# Tuning a helical minibinder against RecX, swap by swap

Our starting design is a 63-residue minibinder that lays two helices against the regulatory protein RecX from Flavobacteriales.

Target sequence: MSGIQPLDMKVVSKLMRYCAYRERSKKEVIQKLQSLGVSFSDPYLDYLTNNNYLNFSRYAHAFALGKFRINKWGKQKIKQALHLNGVDHDLINTAVSSINDEDYTITLNSLAKNKLKDIKGKNEFEIRSKASRYLISKGYEPELIKQALDGLLKD

Starting binder: MSAREILHRIAKRAYDEIEEAVDELAYLAESSSGEEKKIAEKIIDILDLAQYELYPKIVKLEQ

On the binder's first helix, Glu19 and Asp23 form salt bridges with the target's Lys67. On the second, Asp45 pairs with the target's Lys115, and Asp48 with its Lys77 and Lys138. Binder residues Lys12, Tyr15, Tyr55 and Ile58 gather around the target's Leu84, while Leu49 and Tyr52 rest on its Ser137.

All structures and outcomes here come from a prediction model, and real binding may differ. In each round, a script swaps one or more binder residues in the parent, meaning the best design so far.

## Round 1

Q: What does swapping leucine 49 to tyrosine do to binding?

A: It enhances predicted binding, and the variant becomes the parent. Leu49, on the second helix, touches the target's Ser137. Tyrosine keeps that contact and also packs against and hydrogen-bonds to the target's Arg133. A flat ring tipped with a hydroxyl likely suits arginine better than leucine does.

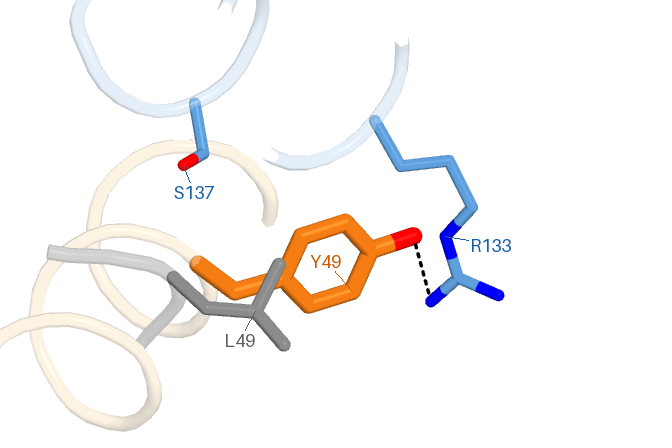
Leucine 49 to tyrosine beside Arg133 and Ser137, with the old side chain gray, the new one orange and target residues blue. Throughout, dashed lines are the polar contacts of just the one model drawn; the discussion ignores those that don't recur across predictions.

## Round 2

Q: Is complex formation favoured or disfavoured by aspartate 48 to phenylalanine, tyrosine 49 to glutamate and glutamine 51 to tryptophan?

A: Strongly disfavoured in the prediction, so the parent stays. The variant cannot be placed reliably on RecX. In the parent, Asp48 and Gln51 both engage the target's Lys77, and Tyr49 covers its Arg133. Bulky rings may fit poorly at the lysine, though no single swap can be blamed.

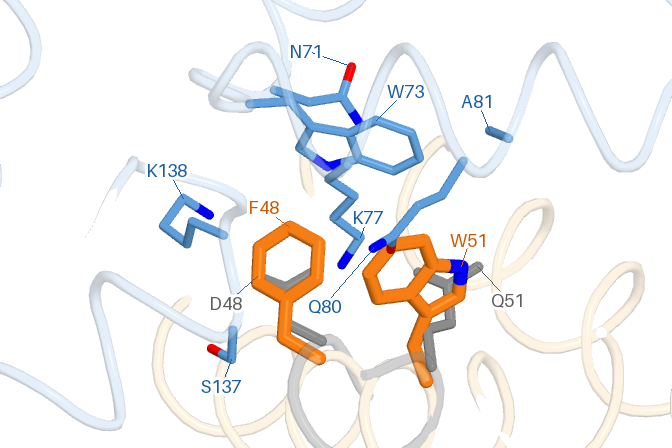
Aspartate 48 to phenylalanine and glutamine 51 to tryptophan, laid onto the parent's pose near the target's Trp73, Lys77 and Lys138.

## Round 3

Q: Do lysine 12 to leucine, glutamate 30 to glutamine and tyrosine 55 to glycine cost us any binding?

A: Yes, modelled binding drops, and we keep the parent. Leu12 still touches the target's Leu84 and removes a like-charge clash with its Lys27, while position 30 stays peripheral. Gly55, however, gives up tyrosine's packing on the target's Gln80 and Leu84 and its hydrogen bond to His83. That loss, plus glycine's tendency to loosen helices, may outweigh any relief.

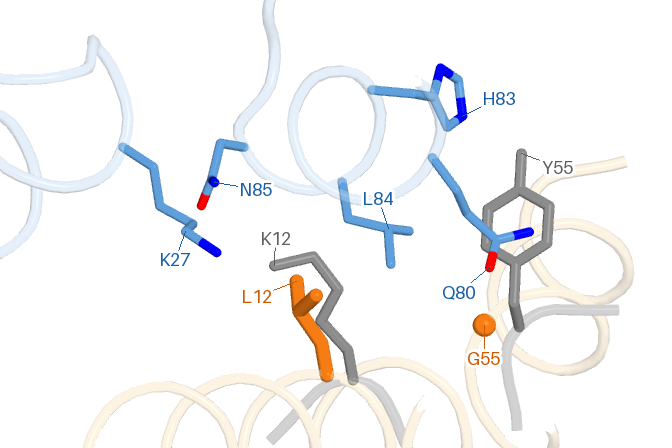
Lysine 12 to leucine and tyrosine 55 to glycine, with the target's Lys27, Gln80, His83 and Leu84.

## Round 4

Q: How does glutamate 62 to alanine affect binding?

A: It impairs predicted binding, so the swap is dropped. Glu62, near the binder's C-terminus, only grazes the target's His83 and Leu84, and alanine makes no lasting contact. Farther off, binder Ala26 meets the target's Ile70 and binder Asp45 loses its bridge to Lys115, hinting at a shifted pose.

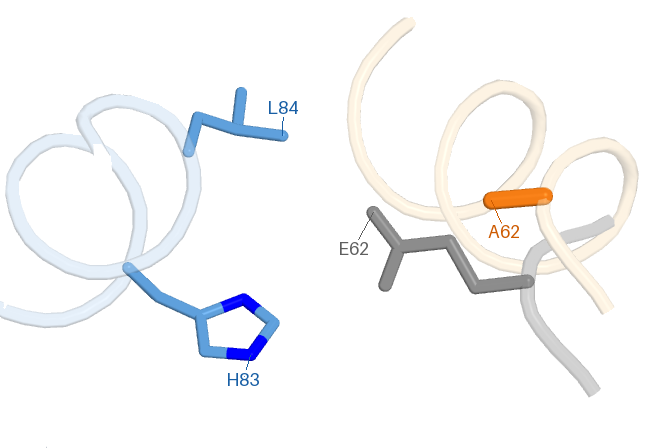
Glutamate 62 to alanine near the target's His83 and Leu84.

## Round 5

Q: Does aspartate 48 to tyrosine favour or disfavour the complex?

A: The model disfavours it, and the parent stands. Tyr48 hydrogen-bonds to the target's Trp73 and packs on Trp73, Lys77 and Ser137, but aspartate's salt bridges to Lys77 and Lys138 vanish. Between these lysines, a compact negative charge appears more valuable than extra packing.

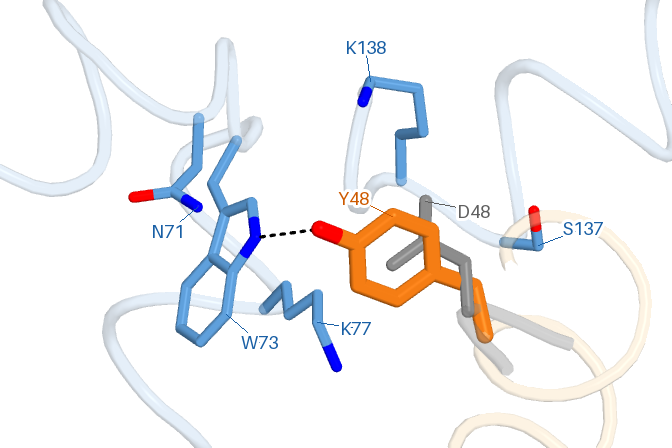
Aspartate 48 to tyrosine among the target's Trp73, Lys77, Ser137 and Lys138.

## Round 6

Q: Is there a binding cost to swapping valine 59 to glutamine?

A: Yes, some computed binding is lost, and valine stays. Val59, on the second helix, brushes the target's His83, whereas glutamine finds no steady partner. The nearby hydrogen bond from binder Tyr55 to His83 also goes, so valine may help hold this corner in place.

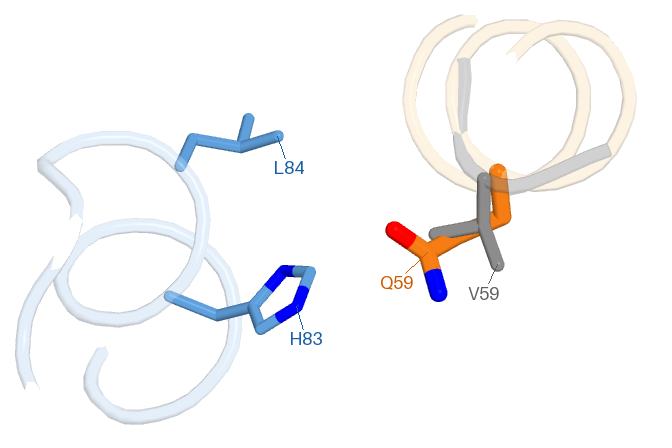
Valine 59 to glutamine near the target's His83 and Leu84.

## Round 7

Q: What does glutamate 62 to arginine do to binding?

A: It leaves predicted binding about unchanged, and the parent stays. Arginine trades a light touch on the target's His83 and Leu84 for a spot near the like-charged Lys27. Negative charge seems dispensable here, though the contacts do not explain why arginine is tolerated when alanine is not.

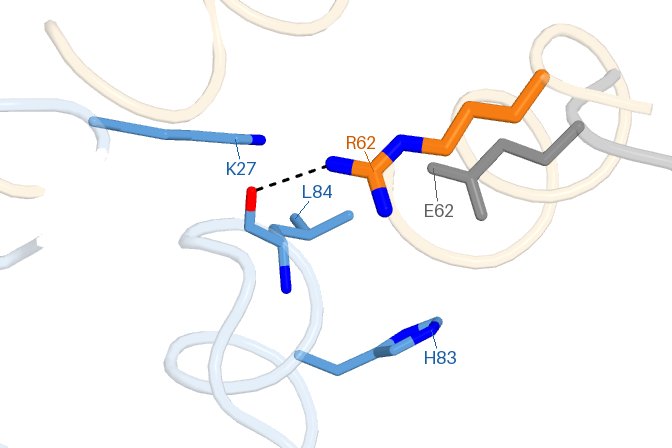
Glutamate 62 to arginine, with the target's Lys27, His83 and Leu84.

## Round 8

Q: Is the complex favoured or disfavoured by isoleucine 44 to threonine?

A: Favoured in the prediction, making this the new parent. Both side chains only skim the target's Lys138 from the second helix, so the contacts offer no explanation. A smaller, polar residue may simply be more comfortable beside a charged patch.

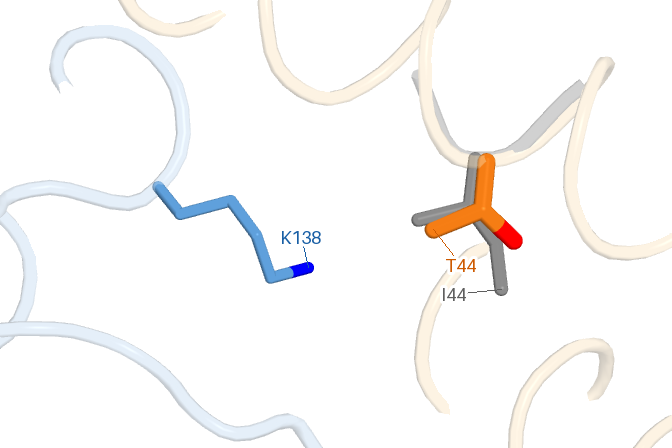
Isoleucine 44 to threonine beside the target's Lys138.

## Round 9

Q: Do we pay in binding for leucine 7 to isoleucine, isoleucine 46 to alanine and tyrosine 49 to glutamate?

A: Yes, modelled binding falls, and none is kept. Binder Glu49 and Glu53 now form salt bridges with the target's Arg133, but tyrosine's packing on Arg133 and Ser137 is gone. Exposed charge pairs may be a poor substitute for the ring. Positions 7 and 46 make no steady contact with RecX, though shrinking Ile46 could weaken the binder's fold.

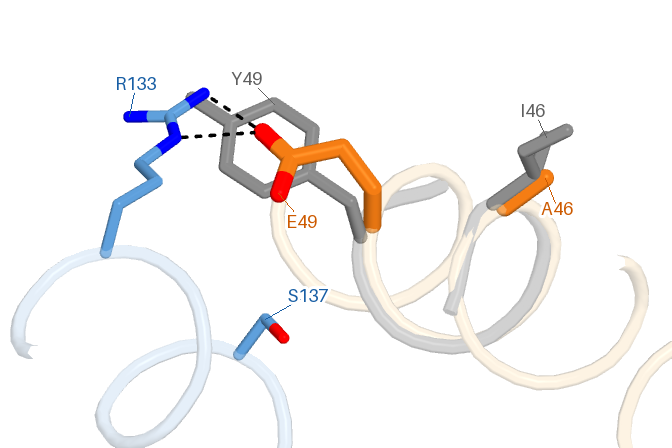
Tyrosine 49 to glutamate and isoleucine 46 to alanine, with the target's Arg133 and Ser137.

## Round 10

Q: What happens to binding with glutamate 41 to aspartate?

A: Predicted binding is essentially unchanged, so we keep the parent. Neither residue engages RecX from this spot on the second helix, and the swap preserves the charge.

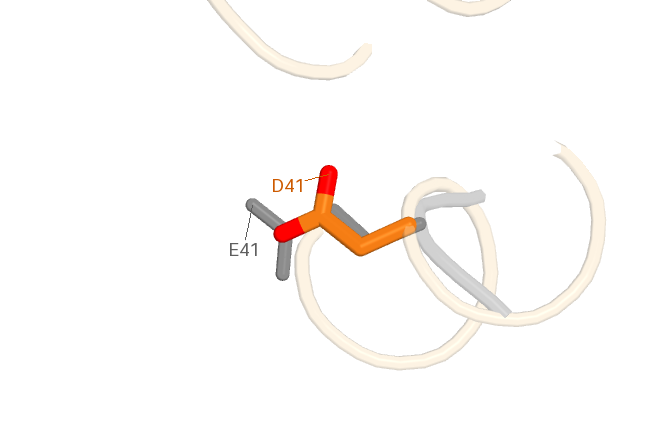
Glutamate 41 to aspartate, with no target residue close enough to draw.

## Round 11

Q: Do tyrosine 15 to tryptophan, aspartate 16 to phenylalanine and valine 22 to isoleucine favour or disfavour the complex?

A: The model favours it, and all three first-helix swaps enter the parent. Trp15 keeps tyrosine's contacts with the target's Ala81 and Leu84 and extends to Lys77 and Gln80. Where Asp16 had no steady partner, Phe16 packs on the target's Lys27, Leu84 and Asn85. Ile22, like valine, only grazes its Asn71 and Trp73. At the target's His83, binder Tyr55 trades its hydrogen bond for packing, and Glu62 gains a hydrogen bond. Burying more surface around Leu84 plausibly explains the gain, but the swaps share the credit.

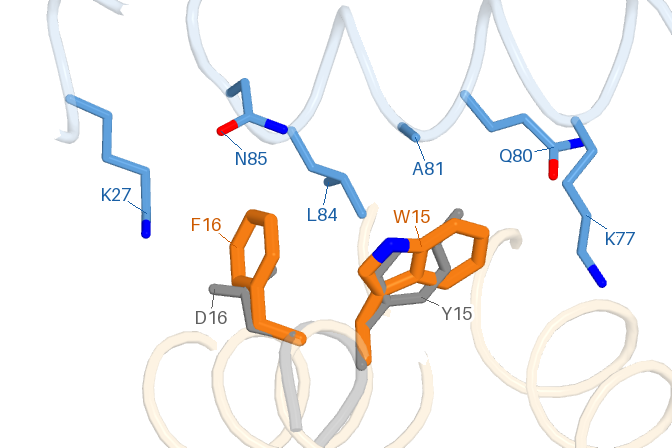
Tyrosine 15 to tryptophan and aspartate 16 to phenylalanine, with the target's Lys27, Lys77, Gln80, Ala81, Leu84 and Asn85.

## Round 12

Q: Do leucine 28 to isoleucine, glutamate 41 to aspartate and lysine 60 to glutamate cost any binding?

A: No, computed binding holds about level, and the parent stays. None of these positions has a steady contact with RecX before or after, which may be why even a charge reversal passes quietly.

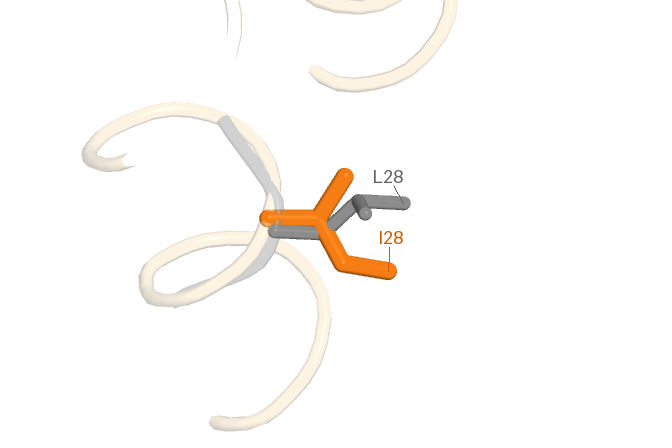
Leucine 28 to isoleucine, with no target residue within drawing range.

## Round 13

Q: What do phenylalanine 16 to methionine, glutamate 19 to leucine and aspartate 23 to serine do to binding?

A: They sharply impair predicted binding and are discarded. Met16 touches the target's Leu84 but misses Lys27 and Asn85. Leu19 still meets the target's Trp73 and Ser23 hydrogen-bonds to its Lys67, yet the salt bridges to Lys67 and the hydrogen bond to Asn71 are gone. The first helix probably suffers from losing charge pairing and ring packing together.

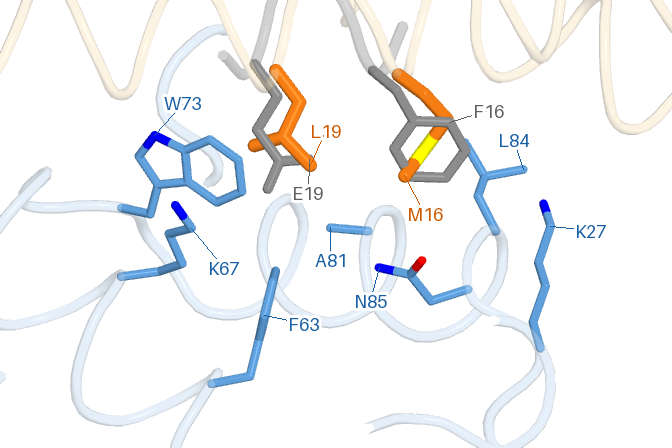
Glutamate 19 to leucine and phenylalanine 16 to methionine, with the target's Lys27, Lys67, Trp73 and Leu84.

## Round 14

Q: Is complex formation favoured or disfavoured by phenylalanine 16 to tyrosine, aspartate 48 to threonine and glutamate 62 to aspartate?

A: Disfavoured in the model, so the parent remains. Tyr16 keeps most of its packing and hydrogen-bonds to the backbone of the target's Leu84, but the shorter Asp62 loses hold of its His83. Thr48 touches the target's Ser137 and Lys138 without bridging to Lys77 or Lys138. That missing charge is a likely contributor, echoing round 5.

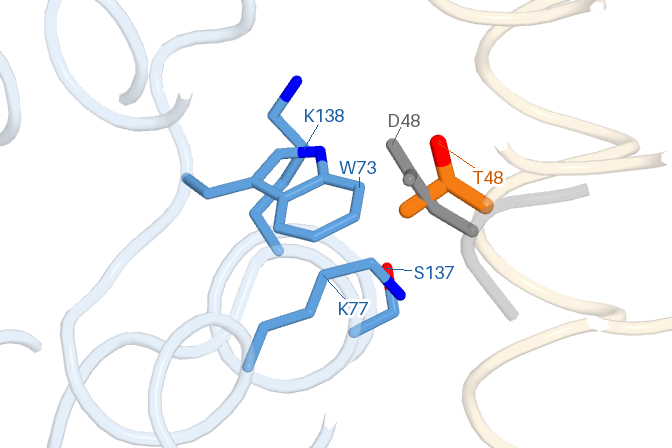
Aspartate 48 to threonine among the target's Trp73, Lys77, Ser137 and Lys138.

## Round 15

Q: Is there a price in binding for glutamate 19 to glutamine, aspartate 48 to glutamate and tyrosine 49 to glutamate?

A: Yes, predicted binding weakens, and the parent is retained. Gln19 hydrogen-bonds to the target's Lys77, but neither it nor binder Asp23 now bridges to Lys67. Glu48 keeps aspartate's salt bridges while losing its Ser137 contact and the backbone hydrogen bond with Lys77. Glu49 again trades packing for a bridge to the target's Arg133. Matching charges alone seems insufficient on the second helix.

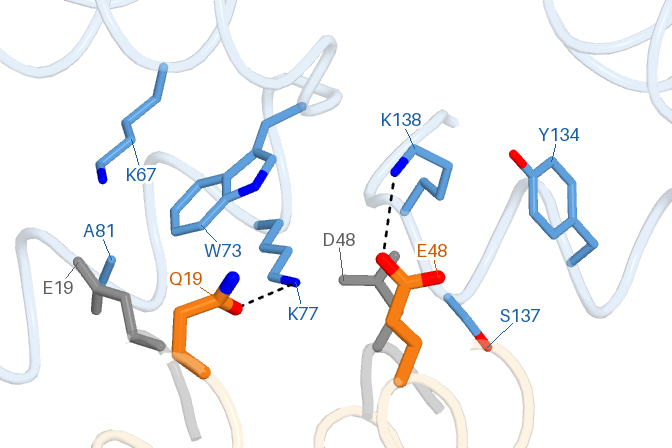
Aspartate 48 to glutamate and glutamate 19 to glutamine, with the target's Lys67, Trp73, Lys77 and Lys138.

## Round 16

Q: How do lysine 12 to tryptophan, tryptophan 15 to leucine and phenylalanine 16 to tryptophan affect binding?

A: They severely impair modelled binding, and we stay with the parent. All three original residues pack on the target's Leu84, whereas the variant has no trustworthy placement to inspect. Shrinking position 15 while enlarging its neighbours may spoil the fit, even though the patch stays hydrophobic.

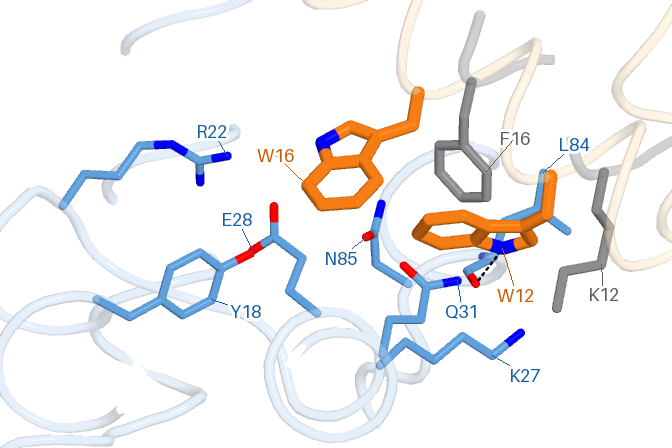
Phenylalanine 16 to tryptophan and lysine 12 to tryptophan, with the target's Lys27, Leu84 and Asn85.

## Round 17

Q: Do glutamate 19 to arginine, isoleucine 22 to leucine and aspartate 45 to asparagine favour or disfavour the complex?

A: The prediction strongly disfavours it, so none carries forward. Arg19 packs on the target's Phe63 but puts positive charge beside Lys67, glutamate's former partner. Asn45 stays on the target's Tyr134 and loses the bridge to Lys115, while position 22 remains marginal. Undoing charge pairs on both helices is the likeliest cause.

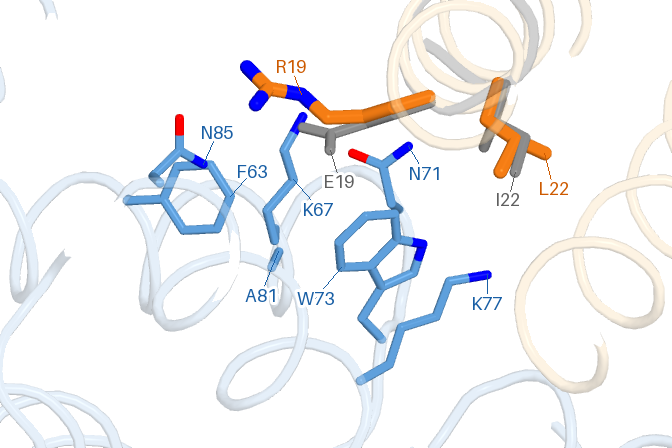
Glutamate 19 to arginine and isoleucine 22 to leucine near the target's Phe63, Lys67, Asn71 and Trp73.

## Round 18

Q: Do tryptophan 15 to threonine, aspartate 48 to glutamate and tyrosine 49 to glutamine cost us binding?

A: Yes, predicted binding falls steeply, and the parent stays. The model finds no dependable way to seat this variant. The swaps remove the rings covering the target's Leu84 and Arg133 and lengthen the acid between its Lys77 and Lys138, perhaps unsettling both helices at once.

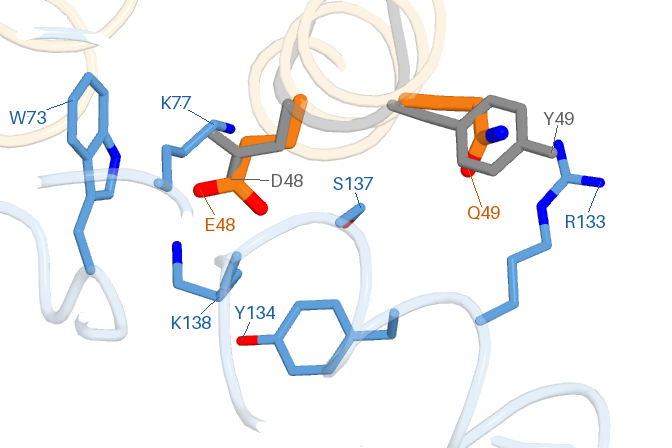
Aspartate 48 to glutamate and tyrosine 49 to glutamine, laid onto the parent's pose near the target's Lys77, Arg133, Ser137 and Lys138.

## Round 19

Q: What do alanine 26 to leucine, tyrosine 52 to histidine and tyrosine 55 to histidine do to binding?

A: They greatly impair computed binding and are set aside. Leu26 turns a light touch on the target's Asn71 into packing. His52 keeps the target's Ser137 but loses Ile136, and His55 keeps its Gln80 but loses His83 and Leu84. The smaller, more polar rings seem to cover these hydrophobic residues poorly.

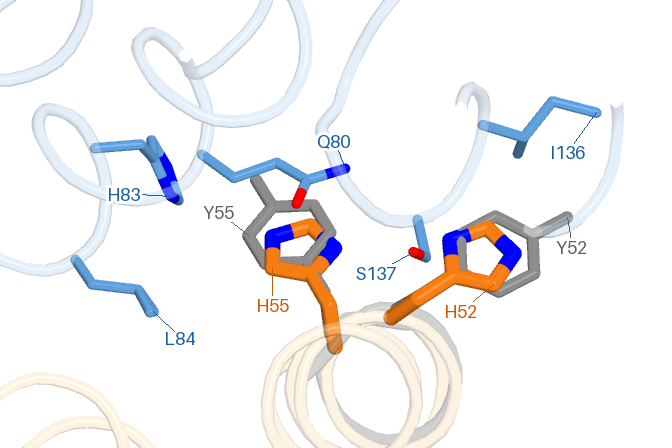
Tyrosine 55 to histidine and tyrosine 52 to histidine, with the target's Gln80, His83, Leu84, Ile136 and Ser137.

## What RecX wants from a binder

The best design is the one from round 11, carrying Trp15, Phe16, Ile22, Thr44 and Tyr49. Its interface is confidently modelled, and it is predicted to bind far better than the start.

Final binder: MSAREILHRIAKRAWFEIEEAIDELAYLAESSSGEEKKIAEKITDILDYAQYELYPKIVKLEQ

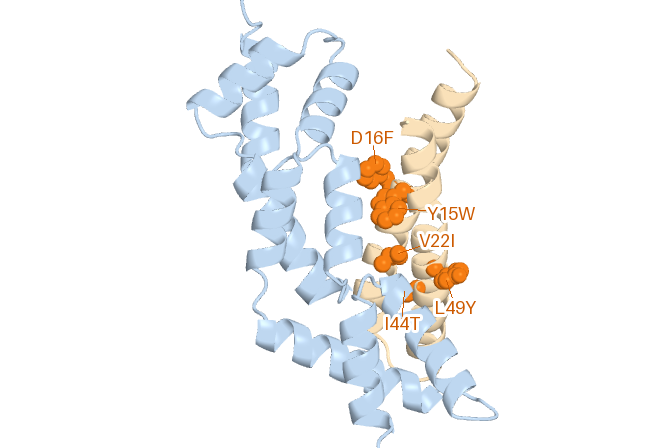
The final complex, with RecX pale blue, the binder pale orange and side chains that differ from the start as orange spheres.

The predictions favour aromatic cover around the target's Leu84, supplied by binder Trp15, Phe16 and Tyr55 and flanked by Lys12 and Ile58. They also favour Tyr49 against the target's Arg133 and Tyr52 against its Ile136 and Ser137.

For the target's lysines, they favour acids: Glu19 and Asp23 at Lys67, Asp45 at Lys115, and Asp48 between Lys77 and Lys138, with Gln51 adding a hydrogen bond to Lys77. At the binder's rim, threonine is preferred to isoleucine at 44, and valine to glutamine at 59.

The predictions argue against neutralising or reversing those acids, shrinking the rings, trading Tyr49 for a charge, and trimming Glu62 to alanine. Much of this rests on grouped swaps, so the clearest guidance at the heart of the interface comes from the changes tested alone: keep aspartate at 48 and put tyrosine at 49.